# Changing a minibinder against a DUF317 domain-containing protein

The target is a DUF317 domain-containing protein from Micromonospora.

Target sequence: MEIRSDDGAWLRLRPTGYQGPPPETPDDDDWLFVAAEVRTAGGRAWSWRQPCMTTEEAVDLAGWLRRQGVADFGDRAAWHAVEPNLSFQSLVTGVGRVELTAVFSYESLPPWIERPPLAQVYPVPLRVSAAQVLTAADQWERAVRAYPRRDPG

Starting binder sequence: MPYTPEELYERALAARYKAWRQYIKEHKGDSREQLREAKAGFDAAFDEFRQAALELEEYDEEELVARLEALFEEQGVDVSSDIVRDFVRDMLR

Folding the sequences together gives this model.
């Protein structure tokens, strides 16, 4: 999926493969590598690829994004994975307007932050239309269909 | 032998990743909100542990295990002894 902010910030996010072999038991998660390309409003950019999302979380993110694209003025929401590398916050700022903030931590932090505390986060606000959020949700849903939770071997 | 601050950070980051994956597996019944709260305490304990380790002239495995267990207790995070011991051993490798 691709999200472009009014101020020139942008996020490109895609699943790129399974981390390892299929889950050993029905209770084990099936982990995905996620790749991101990020640009700040200030024009700095970085990329990362981390095994930071389960197949179930990837499906949930598409639904969560779609809900933000149809939410009411003043609504706030958050999306989290069990790995903290990527999360989202949303605020509906006006009719058809959303501030979607991507929050990065740990291995997904930008490279110009040296030896951060483990709790360090880096937010990238994306000021977008609700239509862009709905388009991003559709793009993400299509991409994650290639990566179902695999049956135990 | 003590590590440089850079070496200790990289070791702590890698060991934290492994420890957190094991924690998630042991707490599969927890809600995402419960895991999120646990993660905050986990990070706080590891940050304090890392800072304390920078001040040491030598590392004793059992002393470091006891210290990290105490930090998790202060944060109210229910961490198994196996996770704590594996973390310390991975940092010392």
């Amino acid at each position: 999926m691709e999200i472009r902010s009014d101020d020139g910030a942008w996020l490109r996010l895609r699943p790129t493969g399974y981390q390892g072999p299929p889950p050993e038991t029905p209770d084990d998660d099936d982990w995905l590598f996620v790749a991101a390309e990020v640009r700040t409003a200030g024009g700095r950019a970085w990329s990362w690829r981390q095994p930071c999302m389960t197949t179930e979380e990837a499906v949930d993110l598409a639904g969560w994004l779609r809900r933000q694209g149809v939410a009411d003025f003043g609504d706030r929401a958050a999306w989290h994975a069990v790995e903290p590398n990527l999360s989202f916050q949303s605020l509906v700022t006006g009719v058809g307007r959303v501030e979607l903030t991507a929050v990065f931590s740990y291995e997904s932090l930008p490279p110009w932050i040296e030896r951060p505390p483990l709790a360090q986060v880096y937010p990238v606000p994306l000021r977008v239309s609700a239509a862009q959020v709905l388009t991003a949700a559709d793009q993400w849903e299509r991409a994650v269909r290639a990566y179902p939770r695999r049956d135990p071997g | 032998m003590p590590y440089t601050p850079e070496e200790l950070y990289e070791r702590a980051l890698a060991a934290r990743y492994k420890a957190w994956r094991q924690y998630i597996k042991e707490h599969k019944g927890d809600s995402r909100e419960q895991l999120r709260e646990a993660k905050a305490g986990f990070d706080a304990a590891f940050d304090e542990f890392r800072q304390a380790a920078l001040e040491l002239e030598e590392y004793d495995e059992e002393e470091l295990v006891a210290r990290l267990e105490a930090l998790f207790e202060e944060q109210g995070v229910d961490v198994s002894s196996d996770i704590v011991r594996d973390f310390v051993r991975d940092m010392l490798r």

All structures and effects on binding described here are computed predictions, not laboratory measurements.

1. If we change the starting binder's Y to F at position 9 and D to F at position 43, do we lose predicted affinity? Result: Yes, predicted affinity falls sharply. In the starting design, Y9 on helix 1 rests against the target's R115 and P116, while D43 on helix 2 touches and hydrogen-bonds to the target's Y106. The changes remove a hydroxyl and a carboxylate, but the variant cannot be placed reliably on the target, and neither change can be singled out. The starting design remains the running best.

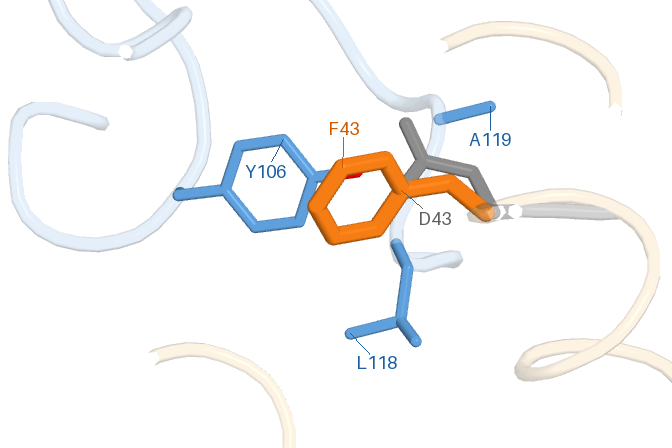
D to F at position 43 is overlaid on the earlier design's pose near target Y106, L118 and A119, with the old side chain gray, the new one orange and target residues blue. The close-ups each come from a single predicted structure, whose polar contacts are dashed; only those that persist from model to model count as bonds in the text.

2. Is this binder improved by changing Y to L at position 9 and R to L at position 36? Result: It appears not; predicted binding worsens greatly. The binder gives up the aromatic ring lying against target R115 and P116, along with the helix 2 arginine that meets target H80. Leucine may cover less surface than the ring, but no dependable structure shows what either leucine does. Both changes are dropped.

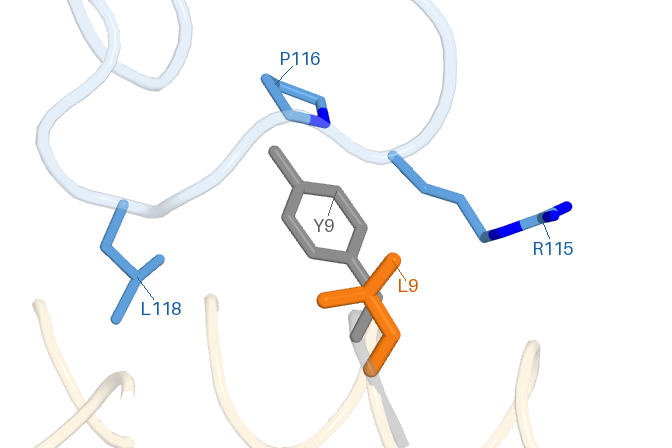
Y to L at position 9 is overlaid on the earlier design's pose beside target R115, P116 and L118.

3. Does changing Y to E at position 17 and D to N at position 43 compromise recognition of the target? Result: Yes, predicted recognition is severely compromised. The binder's Y17, on helix 1, hydrogen-bonds to target Q19 and lies against target E83. A glutamate there might be repelled by E83, while asparagine removes the charge beside target Y106. The variant's placement is uncertain, so these effects cannot be checked, and neither change is kept.

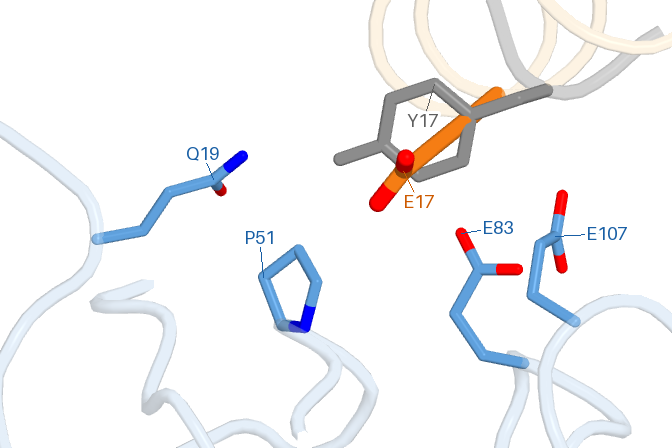
Y to E at position 17 is shown with target Q19, P51, E83 and E107.

4. If we change Y to V at position 17 and R to G at position 93, do we lose predicted affinity? Result: Yes, affinity is expected to fall. Valine has neither the hydroxyl nor the reach that tyrosine offers target Q19 and E83. The binder's R93, in its terminal loop, makes no lasting target contact, so position 17 is the likelier cause, although no trustworthy complex confirms it. The running best stands.

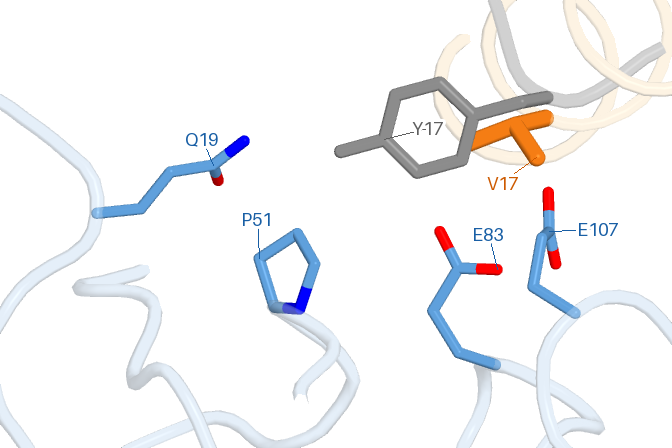
Y to V at position 17 appears among target Q19, P51, E83 and E107.

5. Is this binder improved by changing D to L at position 43 alone? Result: It appears not; modelled binding worsens. Leucine is close to aspartate in shape but cannot accept a hydrogen bond from target Y106. That bond may matter in the context of the starting sequence, though the variant has no reliable binding arrangement to inspect. The change is set aside.

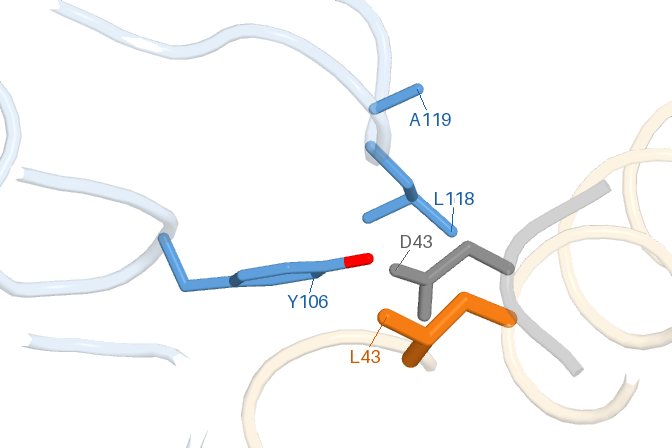
D to L at position 43 is drawn with target Y106, L118 and A119.

6. Does changing R to L at position 36 and F to V at position 46 compromise recognition of the target? Result: No, predicted recognition improves. On the binder's helix 2, L36 keeps the contact with target H80, and V46 settles against target L118, which F46 only grazes. Binder Y9 also reaches L118, while binder R16 loses its salt bridge to target E107 and binder K39 its hydrogen bond to target Y106. A closer nonpolar fit around L118 may outweigh those losses. Both changes enter the running best.

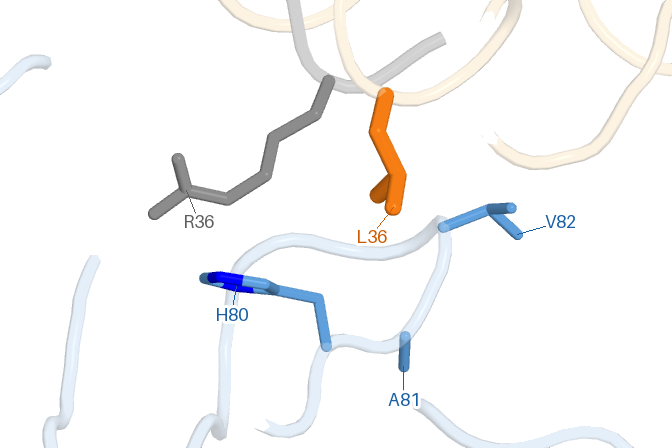
R to L at position 36 is shown beside target H80, A81 and V82.

7. If we change R to K at position 32 and D to L at position 43, do we lose predicted affinity? Result: No, we gain a great deal of predicted affinity. Like the arginine, K32 on helix 2 forms a salt bridge with target E57 and a hydrogen bond to the backbone of target H80, and it also lies along target A81 and V82. L43 trades the hydrogen bond to target Y106 for nonpolar contact with both that ring and target P84. Binder R16 regains its bridge to target E107, though binder D47 and R50 lose contacts with target P117 and P116, respectively. Since the same leucine hurts in step 5, its value may depend on the surrounding changes, or K32 may supply the gain. Both are carried forward.

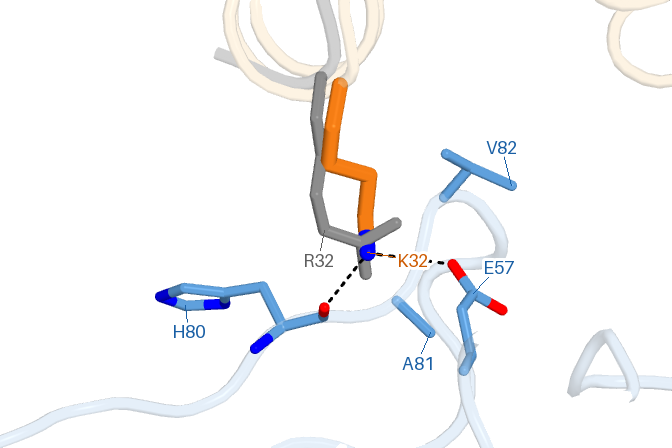
R to K at position 32 appears with target E57, H80, A81 and V82.

8. Is this binder improved by changing R to Q at position 21 and R to A at position 50? Result: It appears not; computed binding is far worse. R21 on helix 1 forms a salt bridge with target E83, hydrogen-bonds to target Q19 and the backbone of target P51, and leans on target W31. The shorter, neutral glutamine probably cannot sustain that network. Alanine also removes the helix 2 side chain that reaches target L118, so the blame may be shared. No credible complex emerges, and the pair is discarded.

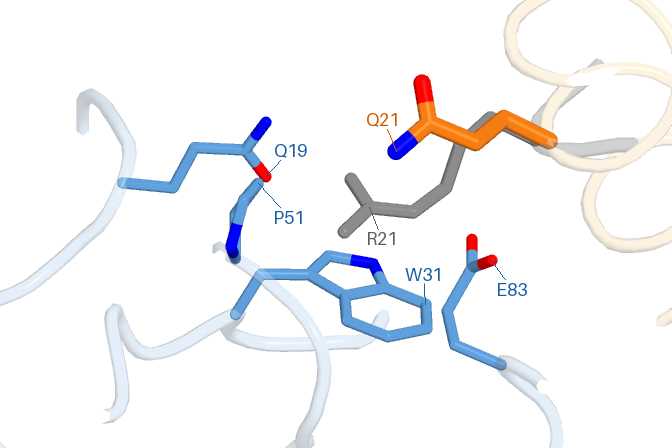
R to Q at position 21 is drawn among target Q19, W31, P51 and E83.

9. Does changing R to L at position 16 compromise recognition of the target? Result: Yes, recognition is predicted to suffer badly. From helix 1, R16 pairs its charge with the target's E83 and E107 and rests against the target's P84 and Y106. Leucine offers nonpolar surface but no charge, so the missing salt bridges are a plausible cause, though the variant cannot be positioned with confidence. The running best keeps R16.

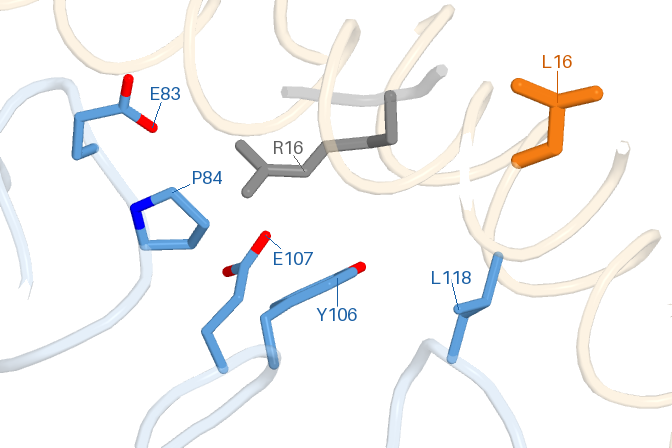
R to L at position 16 is overlaid on the earlier design's pose with target E83, P84, Y106, E107 and L118.

10. If we change I to L at position 24 and K to G at position 39, do we lose predicted affinity? Result: Yes, predicted affinity drops steeply. L24 on helix 1 still touches target W31 and V82. G39, however, loses the lysine's hydrogen bond to the backbone of target A81 and its contacts with target V82 and P84, and glycine may also loosen helix 2. Elsewhere, binder Y9 leaves target P116 and L118, despite new contacts from binder Y17 and D47. Position 39 looks the likelier cause but is not tested alone. Neither change is kept.

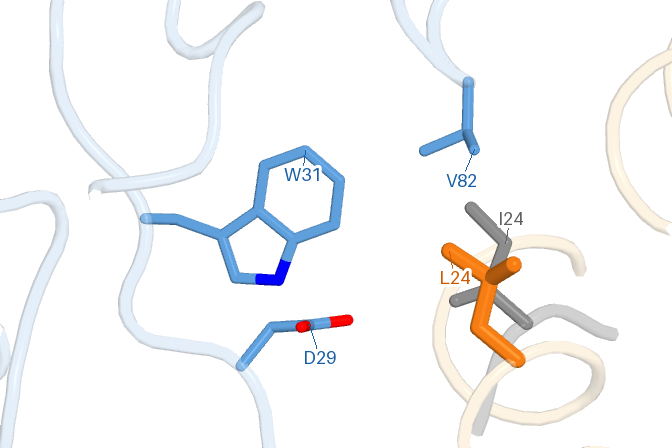
I to L at position 24 is shown near target D29, W31 and V82.

11. Is this binder improved by changing A to I at position 12 and R to I at position 16? Result: It appears not; expected binding is much weaker. On helix 1, I12 only brushes target L118, as alanine does. I16 contacts target Y106 and L118 but cannot form salt bridges with target E83 and E107. Together with step 9, this suggests that nonpolar contact is no substitute for the arginine's charge. The running best is unchanged.

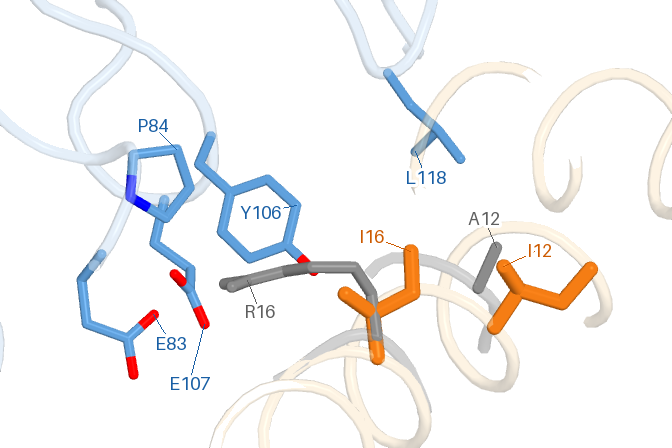
R to I at position 16 and A to I at position 12 appear with target E83, P84, Y106, E107 and L118.

12. Does changing I to V at position 24 and L to A at position 43 compromise recognition of the target? Result: Yes, modelled recognition is heavily compromised. V24 still meets target V82 but no longer reaches target W31, while A43 loses target P84 and scarcely meets target Y106. The salt bridges from binder K28 to target D28 and from binder K32 to target E57 also disappear. The smaller side chains probably leave the interface underfilled, and both changes are dropped.

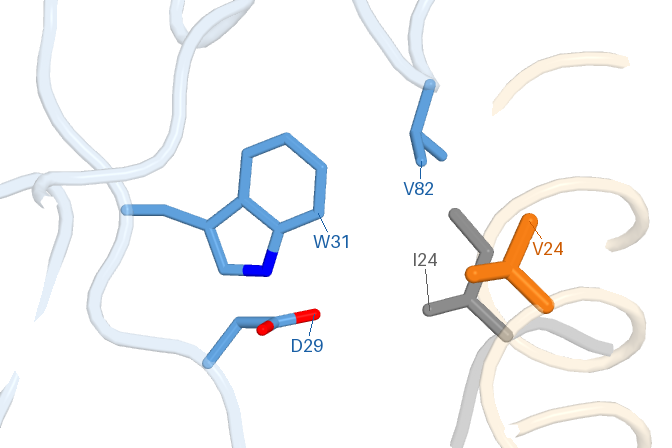
I to V at position 24 is drawn beside target D29, W31 and V82.

13. If we change L to R at position 13, do we lose predicted affinity? Result: No, predicted affinity stays about the same. Either residue at this helix 1 position lies against target Y106 and E107, so the arginine's hydrocarbon stem may stand in for leucine. Its charge gains no salt bridge with E107. With no clear benefit, the running best keeps L13.

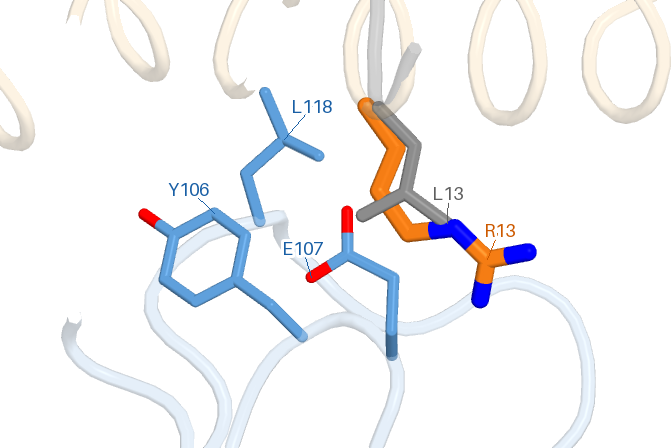
L to R at position 13 is shown with target Y106, E107 and L118.

14. Is this binder improved by changing E to D at position 6 and R to E at position 21? Result: It appears not; predicted binding deteriorates sharply. Aspartate shortens the helix 1 side chain that touches target R115. Glutamate reverses the charge facing target E83, plausibly turning attraction into repulsion. This agrees with step 8, although neither step isolates position 21 or gives a dependable structure. The running best stays as it is.

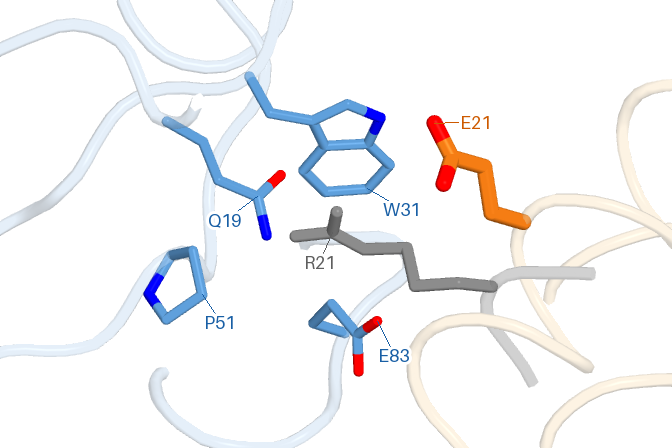
R to E at position 21 appears among target Q19, W31, P51 and E83.

15. Does changing W to K at position 20 and L to A at position 43 compromise recognition of the target? Result: Yes, computed recognition is far poorer. K20 on helix 1 keeps the tryptophan's hydrogen bond to the backbone of target V82 and adds a salt bridge to target E83, while A43 again only skims target Y106. The binder shifts: its R21 loses the bridge to E83, its Y17 the hydrogen bond to target Q19, and its Y9 the contact with target L118. The new salt bridge seems a poor trade for the lost bulk and contacts. Neither change is retained.

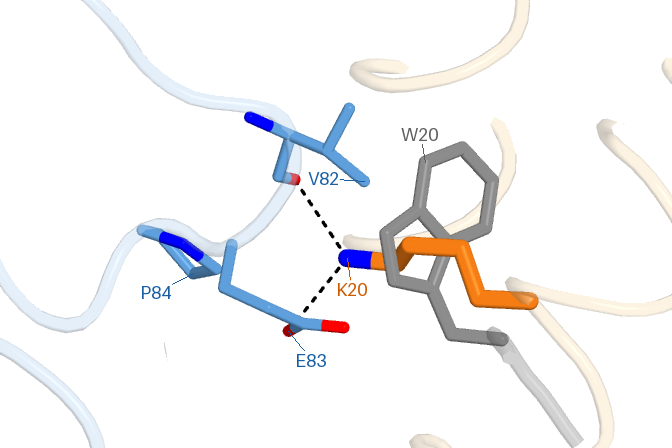
W to K at position 20 is drawn with target V82, E83 and P84.

16. If we change R to F at position 50, do we lose predicted affinity? Result: No, we gain predicted affinity. Both side chains reach from helix 2 to target L118, but an uncharged aromatic ring is probably the better partner for a leucine. Binder A12 now also rests on L118, and binder D47 adds contact with target A119, including a hydrogen bond to its backbone. The change joins the running best.

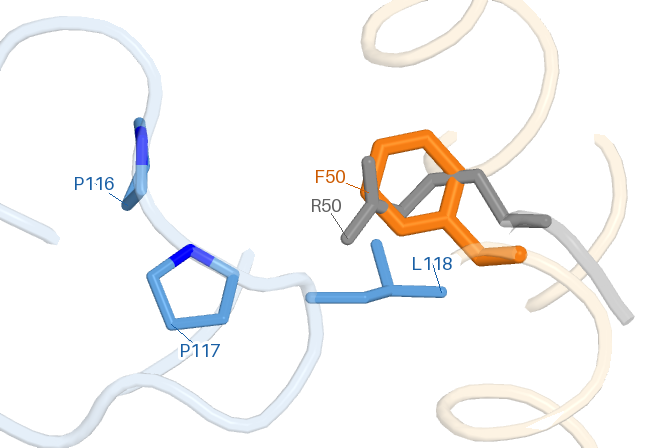
R to F at position 50 is shown beside target P116, P117 and L118.

The best design overall comes from step 16 and is predicted to bind far better than the start, with a confidently modelled interface. It carries R to K at position 32, R to L at position 36, D to L at position 43, F to V at position 46 and R to F at position 50.

Final binder sequence: MPYTPEELYERALAARYKAWRQYIKEHKGDSKEQLLEAKAGFLAAVDEFFQAALELEEYDEEELVARLEALFEEQGVDVSSDIVRDFVRDMLR

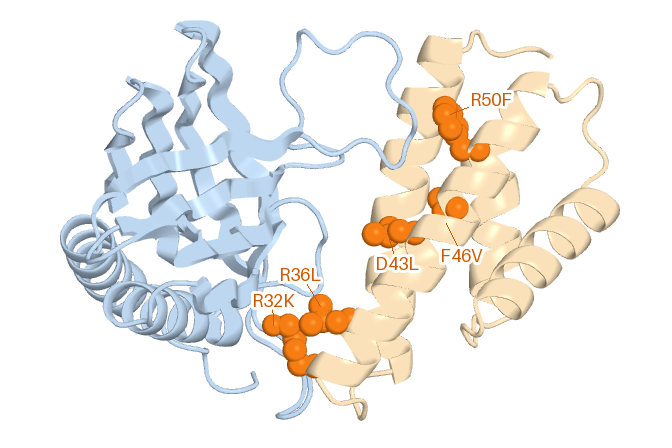
The whole final complex shows the target in pale blue, the binder in pale orange and the side chains that differ from the start as orange spheres.

On helix 1, the predictions favor arginines facing the target's acids: R16 for target E83 and E107, and R21 for E83 and its neighbors Q19, W31 and P51. They also favor keeping the binder's bulky Y9, Y17, W20 and I24. Of these positions, only 16 is tested alone. Position 13 accepts either leucine or arginine.

On helix 2, the predictions favor lysines at positions 32 and 39, whose tips bond to the backbone of target H80 and A81 while their stems cover target V82. Nonpolar side chains suit the nearby surfaces: binder L36 against target H80, L43 against target P84 and Y106, and F50 against target L118, with D47 supplying hydrogen bonds to the target backbone. Binder V46 is favored as part of a pair with L36, and L43 only in the company of other changes.

The predictions argue against removing or reversing the charges at binder positions 16 and 21, replacing the tyrosines at 9 and 17, and shrinking the side chains at 20, 24, 39 and 43. They favor a binder that keeps its charged network around target E83 while filling the nonpolar surfaces at target V82, P84, Y106 and L118.